The target is Ala-tRNA(Pro) hydrolase from Bacillaceae.

Target sequence: MKVEQEQTVYDILDQLNISYTRYEHVPVFTVEEIRNLDTFIPGEHCKNLFLRNRKGDQHFLVIVSEARYVDLKRLSQLIDSTSLSLASSDRLNKHLNVNPGAVGPLGLINDMNKHVHVVLDSDLLDKDTINFHPNVNTATINLSVRDFRRLLVWTNNPTSYVKF

Starting nanobody, numbered sequentially rather than by an antibody scheme: QVQLQESGGGLVQPGGSLRLSCAASGFTSSILAMSWVRQAPGEGREWVSSIIIGDGRTYYDDSVKGRFTIARDNVKNTLYLLMDSLKSDDTAVYYCTTVYWDARYADYHKVWGQGTQVTVSS

Backbone model:
Amino acid sequence: MKVEQEQTVYDILDQLNISYTRYEHVPVFTVEEIRNLDTFIPGEHCKNLFLRNRKGDQHFLVIVSEARYVDLKRLSQLIDSTSLSLASSDRLNKHLNVNPGAVGPLGLINDMNKHVHVVLDSDLLDKDTINFHPNVNTATINLSVRDFRRLLVWTNNPTSYVKF
Amino acid sequence: QVQLQESGGGLVQPGGSLRLSCAASGFTSSILAMSWVRQAPGEGREWVSSIIIGDGRTYYDDSVKGRFTIARDNVKNTLYLLMDSLKSDDTAVYYCTTVYWDARYADYHKVWGQGTQVTVSS
């Protein structure tokens, strides 16, 4: 993805008066890779999973603590969905306009139809700051959980809070 | 699980060229990215280059940009690193890595190869 997509994230955060710290790094694809960077990035790291139901007409952005074990069968029951599986890169690009490896809630700014259902680990709400990719996997931004919640209100996607 | 085996290393003079290969075995339907990482004697591991499988976007460390080219043969699941204008400080063990979706854990898993030695000496 191009610099324009990352810049759109910062333009939105500035519009919302959200403070953030930007960390530039080599491309990362897993939370473990973020933890192994030479640059320490403080705050909560998350797994961001883009899933679909069996029919493929519903999509979910699941945001969980890095240490959380996710049982997709149990999760499907908690959110009243048919079986869940990883959505294809084509589906990810269609709904969030991001590549695999850059998945996160900042992609919701591209979901004009509010199609994606956010499934948020309720334990994250007790944290101070949190980290997400700004729609590229060569950077990470740190922001307060309070401001993250303001961002989710602004994007206005359907949201479920789940205790995993 | 995916298993990775590197080949193509060797001894070369400064200014020379090498082509590294990384053969992937073990079926997986959801490879996210493949990368090259190197480790010089007594040093930490240094990321060199990555390719994203979905769109083919490539990334390079500044120290190798313009000299190294990462490429993938989608049919054979083989990753390449074409290394030109080699310098003595490119001497290292070069590892191939792959990140793929592991449905058993609902998470991505990273796999490393065993490495291939590249030595650049005059």

Every structure and effect on binding described here is a computed prediction, presumably a reasonable guess, and none has been measured.

## Round 1: Ser50→Glu

The CDR2 mutation Ser50→Glu is predicted to be damaging. Serine only grazes target Phe29, whereas glutamate presses against it. Elsewhere, binder Leu32 loses target Pro100 and binder Tyr59 loses target Thr138, suggesting that the longer, charged side chain unsettles its surroundings. The starting design remains the parent, the sequence on which the next mutation is made.

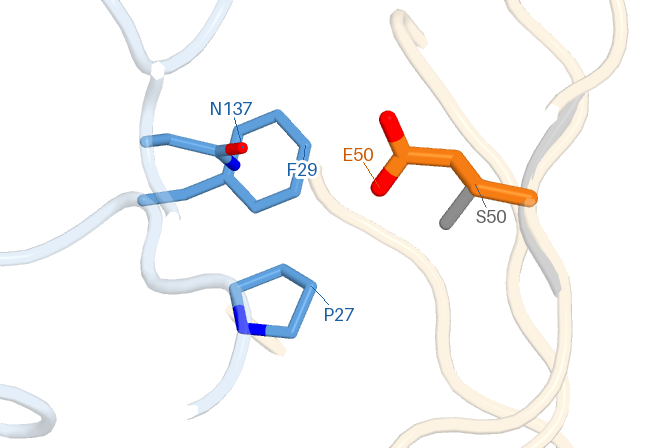
Ser50→Glu near target Pro27, Phe29 and Asn137, with the parent laid onto the new pose, the old side chain gray, the new one orange and target residues blue. The close-ups each come from a single predicted structure, whose polar contacts are dashed; the text counts only contacts that most of the models share.

## Round 2: Arg57→Glu

Arg57→Glu, also in CDR2, is predicted to be tolerated, with little change. The arginine lies at the fringe of target Met1 and Asn99. Glutamate rests against target Lys2, forms a salt bridge with it and hydrogen-bonds to Asn99. These contacts bring no net gain, perhaps because polar groups at the rim are about as well satisfied by water. The parent keeps arginine.

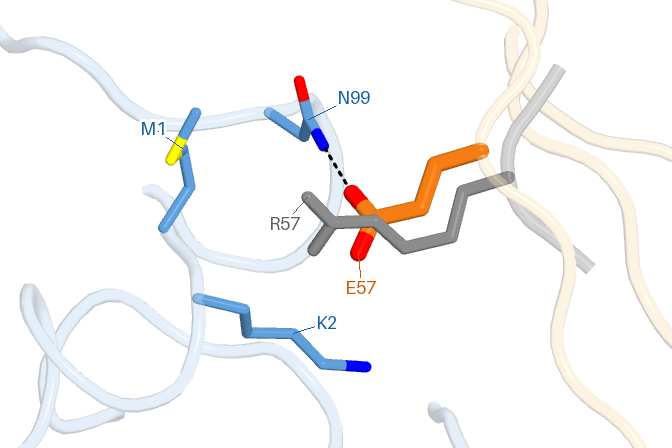
Arg57→Glu with target Met1, Lys2 and Asn99.

## Round 3: Ala106→Ser

In CDR3, Ala106→Ser is predicted to be severely damaging. Alanine's methyl group nestles against target Val70 and Leu72, while the serine variant cannot be placed reliably on the target. A hydroxyl plausibly suits this hydrophobic patch poorly, though there are no dependable new contacts to confirm it. Alanine stays.

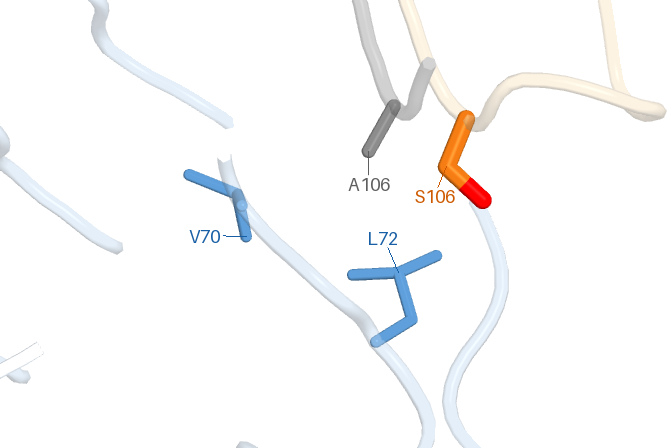
Ala106→Ser beside target Val70 and Leu72, with the variant laid onto the parent's pose.

## Round 4: Trp101→Tyr

The prediction for Trp101→Tyr in CDR3 is that it is highly damaging. Tryptophan covers target Leu49 and Leu86, and with tyrosine no trustworthy arrangement of the complex emerges. The leucines may need the broad indole surface, which a smaller ring cannot supply. The mutation is dropped.

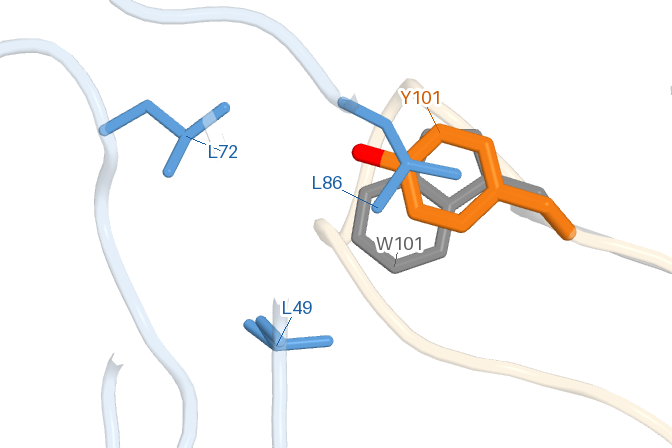
Trp101→Tyr with target Leu49, Leu72 and Leu86.

## Round 5: Arg104→Ile

Arg104→Ile in CDR3 is predicted to be strongly damaging. The arginine makes only glancing contact with target Tyr69, yet replacing it leaves the binder's placement uncertain. The contacts do not explain so large an effect. One possibility is that a β-branched hydrophobic residue alters the shape of the loop. Arginine is retained.

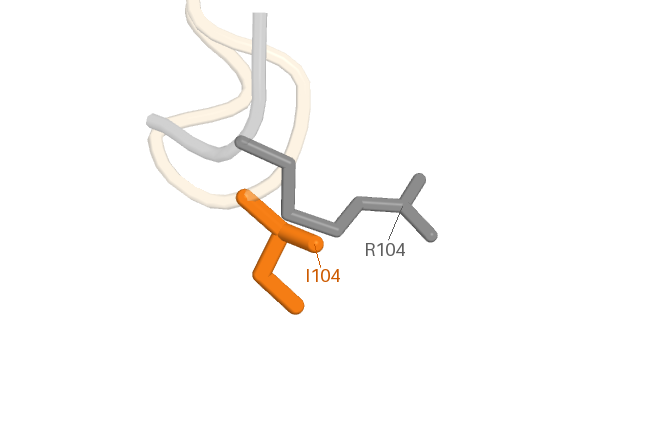
Arg104→Ile laid onto the parent's pose, with no target residue near enough to draw.

## Round 6: Tyr108→Ser

Shortening a CDR3 side chain with Tyr108→Ser is predicted to be damaging. Tyrosine skims target Thr30 and Leu86, and serine sits just as loosely by target Phe29 and Thr30. Meanwhile, contact with target Pro100 passes from binder Leu32 to binder Ile52. The ring may therefore help seat the binder despite its light contact, and it stays in the parent.

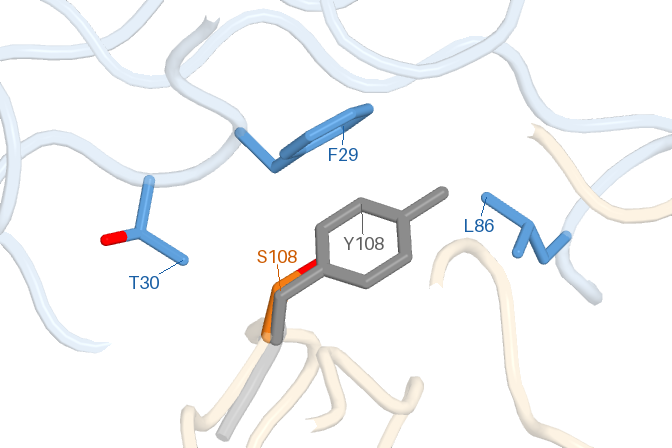
Tyr108→Ser with target Phe29, Thr30 and Leu86.

## Round 7: Val99→Thr

Val99→Thr, early in CDR3, is predicted to be damaging. Both side chains lie against target Phe29, and they are nearly the same shape. The likely cost is chemical: threonine exchanges a methyl for a hydroxyl beside a nonpolar ring that offers it little in place of water. Valine is kept.

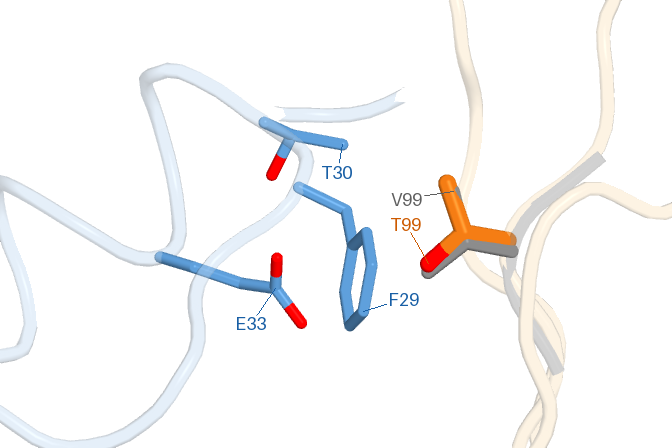
Val99→Thr with target Phe29, Thr30 and Glu33.

## Round 8: Leu32→Phe

In CDR1, Leu32→Phe is expected to be damaging. Phenylalanine meets the same target residues as leucine, Phe29 and Pro100, so the contacts alone give no reason for the decline. A rigid, flat ring may fit this space less comfortably than a branched aliphatic chain. The parent is unchanged.

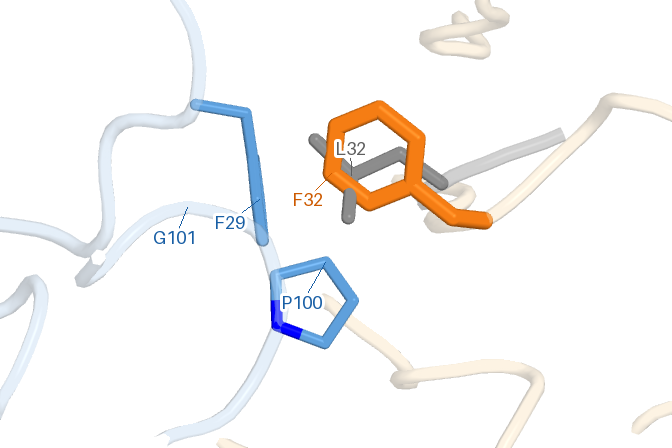
Leu32→Phe with target Phe29, Pro100 and Gly101.

## Round 9: Asp55→Gly

Asp55→Gly in CDR2 is predicted to be tolerated, leaving the design about level with the parent. Aspartate hydrogen-bonds to target Asn99, while glycine makes no lasting contact with the target. That bond seems to contribute little here, or glycine's flexibility offsets its loss. With nothing gained, aspartate stays.

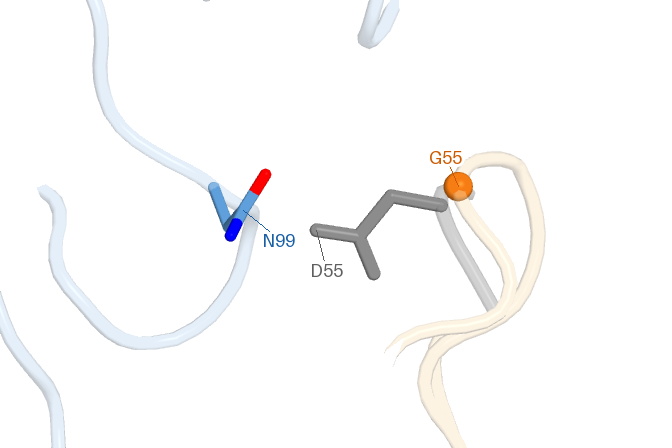
Asp55→Gly with target Asn99.

## Round 10: Arg57→Gln

The CDR2 mutation Arg57→Gln is predicted to be tolerated and essentially neutral. Arginine's faint contacts with target Met1 and Asn99 give way to an equally faint one with target Lys2. Together with round 2, this suggests that removing the positive charge is not enough to help. Glutamine is not carried forward.

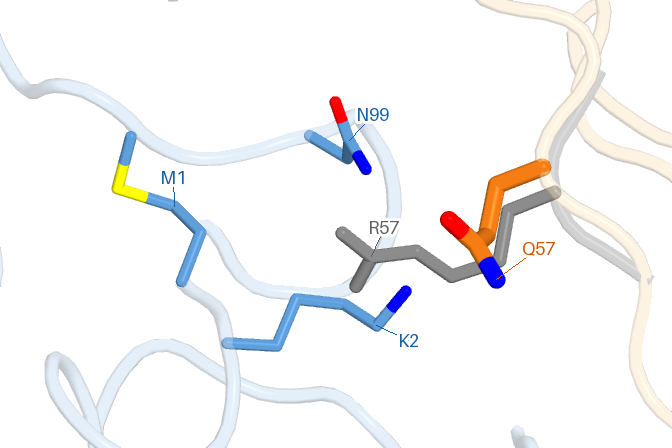
Arg57→Gln with target Met1, Lys2 and Asn99.

## Round 11: Asp107→Lys

Reversing a CDR3 charge with Asp107→Lys is predicted to be severely damaging. Aspartate forms a salt bridge with target Lys47, and the lysine variant finds no convincing position on the target. The mutation presumably replaces an attraction with repulsion between like charges. The parent retains aspartate.

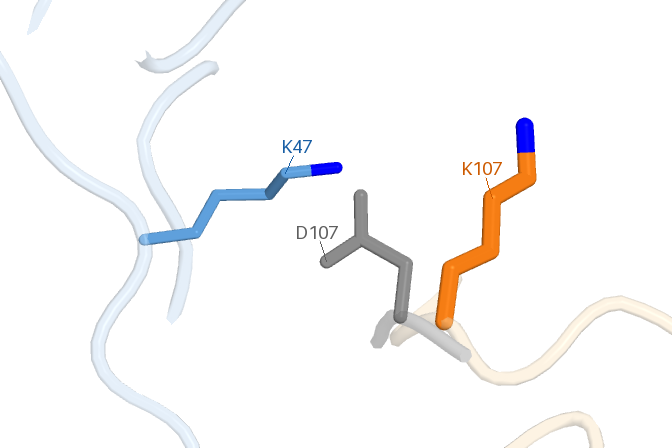
Asp107→Lys beside target Lys47, with the variant laid onto the parent's pose.

## Round 12: Arg57→Thr

Arg57→Thr in CDR2 is predicted to be advantageous. Where arginine brushes target Met1 and Asn99, threonine brushes only Asn99, so its direct contacts do not account for the gain. Since glutamate and glutamine make little difference here, threonine's short, β-branched shape may be what matters, perhaps by steadying the local strand. This variant becomes the parent.

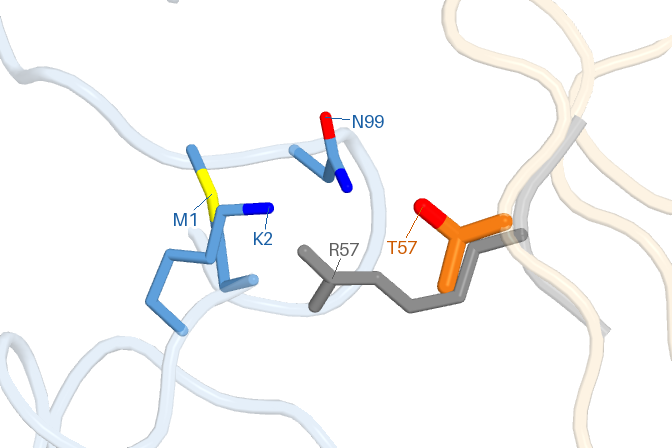
Arg57→Thr with target Met1, Lys2 and Asn99.

## Round 13: Ala106→Ser

On the parent carrying Thr57, the CDR3 mutation Ala106→Ser is predicted to be damaging, though less so than in round 3. This time the complex can be modelled: serine keeps alanine's contact with target Leu72 but loses target Val70. Both rounds are consistent with a patch that prefers a nonpolar partner, and alanine stays.

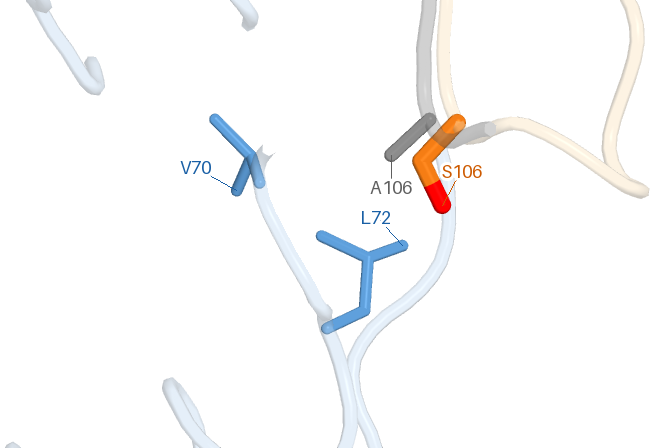
Ala106→Ser with target Val70 and Leu72.

## Round 14: Ala33→Leu

Enlarging a CDR1 side chain with Ala33→Leu is predicted to be very damaging. Alanine already sits against target Phe29, and leucine touches the same ring without finding another partner. There is probably room for little more than a methyl group, so added hydrophobic bulk crowds the site. The mutation is discarded.

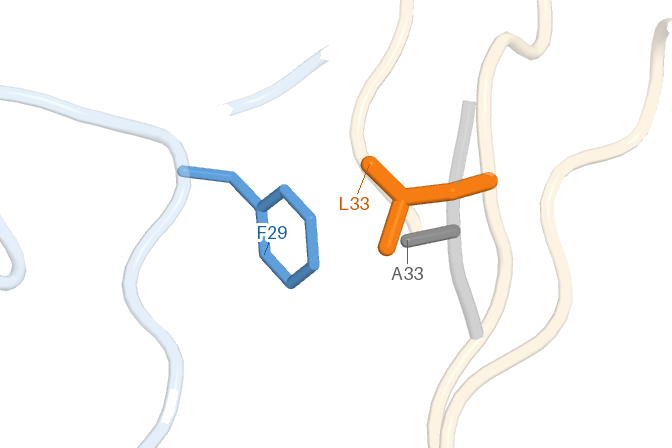
Ala33→Leu with target Phe29.

## Round 15: Ser50→Arg

Ser50→Arg in CDR2 is predicted to be strongly damaging. In this parent, serine lightly touches target Pro27. Arginine hydrogen-bonds to that residue's backbone and forms a salt bridge with target Glu33. Binder Leu32 also gains contact with target Phe29, while binder Tyr108 loses the packing it has against target Leu86 in this parent.

Long side chains of either charge fare poorly at position 50 despite making closer contact, which points to limited space or the cost of burying a charge. Serine remains.

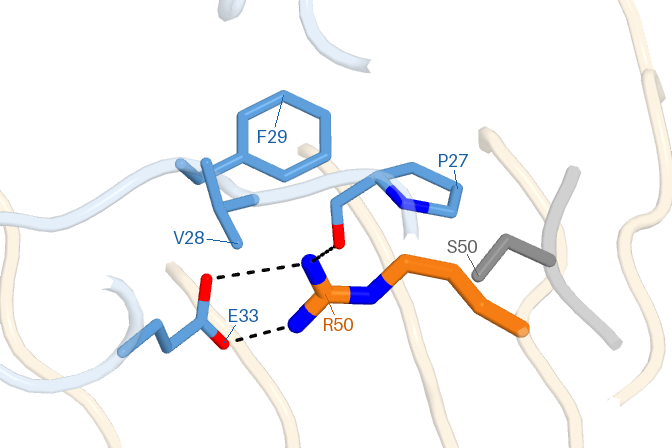
Ser50→Arg with target Pro27, Val28, Phe29 and Glu33.

## Round 16: Trp101→Met

In CDR3, Trp101→Met is predicted to be severely damaging. Methionine still reaches target Leu86 but gives up target Leu49. The losses spread along the loop: binder Val99 parts from target Thr30, binder Ala106 from target Val70, and binder Tyr108 from target Leu86. Taken with the tyrosine result, this suggests that the indole both spans the leucines and supports the rest of CDR3. Tryptophan is kept.

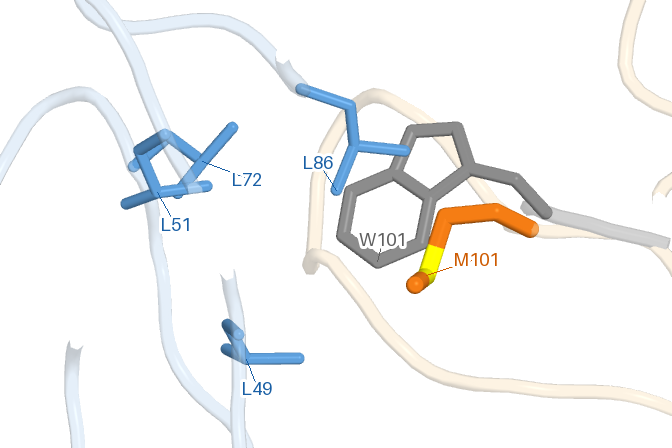
Trp101→Met with target Leu49, Leu51, Leu72 and Leu86.

## Round 17: Gly54→Ser

The CDR2 mutation Gly54→Ser is predicted to be advantageous. Glycine just reaches target Ser89, and serine adds a light touch on target Pro100. Farther away, binder Leu32 settles against target Phe29 and binder Tyr59 gains a hydrogen bond to target Asn137, although binder Tyr108 loses its packing with target Leu86. The benefit may come from a small reseating of the loops more than from serine's own contacts. Ser54 joins Thr57 in the parent.

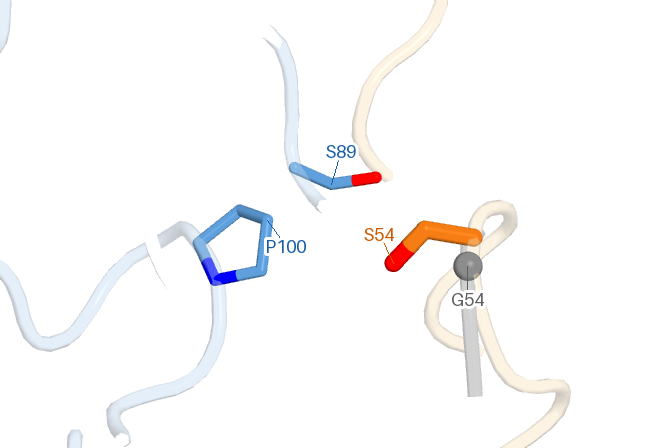
Gly54→Ser with target Ser89 and Pro100.

## Round 18: Ile52→Glu

Ile52→Glu in CDR2 is predicted to be advantageous. Isoleucine makes hydrophobic contact with target Phe29 and Pro100. Glutamate gives up Pro100 but stays against Phe29, forms a salt bridge with target Lys2, and both lies along and hydrogen-bonds to target Asn99. Its methylene groups appear to preserve some nonpolar contact while the carboxylate reaches complementary partners. The mutation is carried forward.

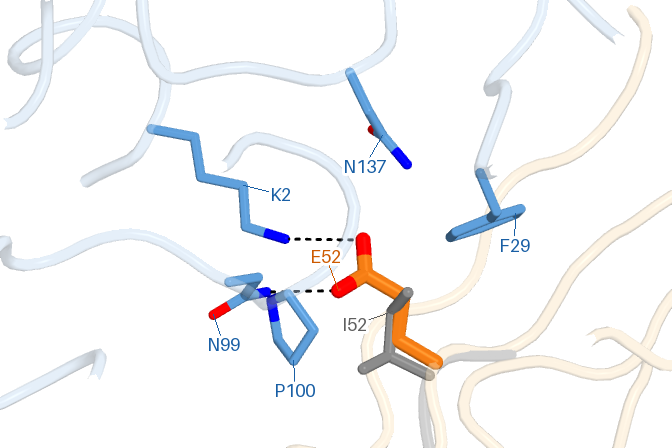
Ile52→Glu with target Lys2, Phe29, Asn99, Pro100 and Asn137.

## The resulting design

The best design combines Ile52→Glu, Gly54→Ser and Arg57→Thr, all in CDR2, and is predicted to be far better than the starting nanobody, with a confidently modelled interface.

Final sequence: QVQLQESGGGLVQPGGSLRLSCAASGFTSSILAMSWVRQAPGEGREWVSSIEISDGTTYYDDSVKGRFTIARDNVKNTLYLLMDSLKSDDTAVYYCTTVYWDARYADYHKVWGQGTQVTVSS

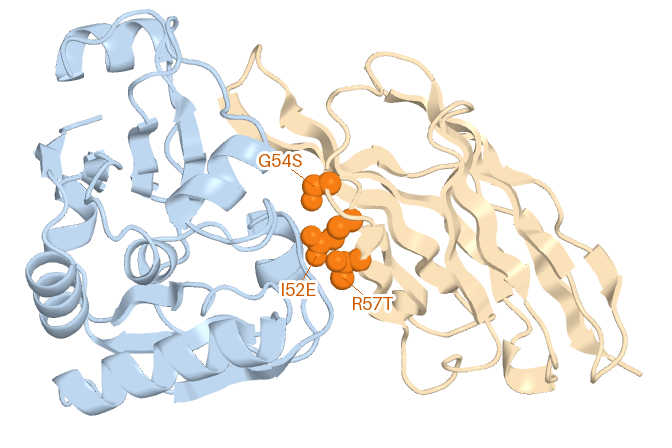
The whole final complex, with the target pale blue, the binder pale orange and the mutated side chains Glu52, Ser54 and Thr57 as orange spheres.

## What this target wants

The predictions favor a closely fitted, largely nonpolar surround for target Phe29, supplied by binder Leu32, Ala33 and Val99. They prefer leucine to an aromatic ring at 32, a small side chain at 33 and a hydrophobic one at 99. Nearby, the binder's framework Trp47 covers target Val26 and Pro27, and binder Tyr59 lies against target Pro27 and Thr138 while hydrogen-bonding to target Lys2 and Asn137. Neither of these binder residues is tested by mutation.

In CDR3, the predictions favor tryptophan at 101 across target Leu49 and Leu86, alanine at 106 against target Val70 and Leu72, and an acidic residue at 107 facing target Lys47. Binder Arg104 and Tyr108 appear to matter more than their light starting contacts suggest, and Tyr108 rests on target Leu86 in the final model. Binder Lys110 pairs with target Glu33, though its importance is untested.

In CDR2, the favored residues are glutamate at 52, reaching target Lys2 and Asn99, serine at 54 beside target Pro100, and threonine at 57. Position 57 also tolerates longer polar side chains, and 55 tolerates glycine in the starting design.

The predictions argue against long charged residues at binder position 50, extra bulk at 32 or 33, hydroxyls at 99 or 106, smaller side chains at 101 or 108, isoleucine at 104 and a positive charge at 107. A new salt bridge alone is no guide: it accompanies a predicted loss at 50, no change at 57 and a gain at 52.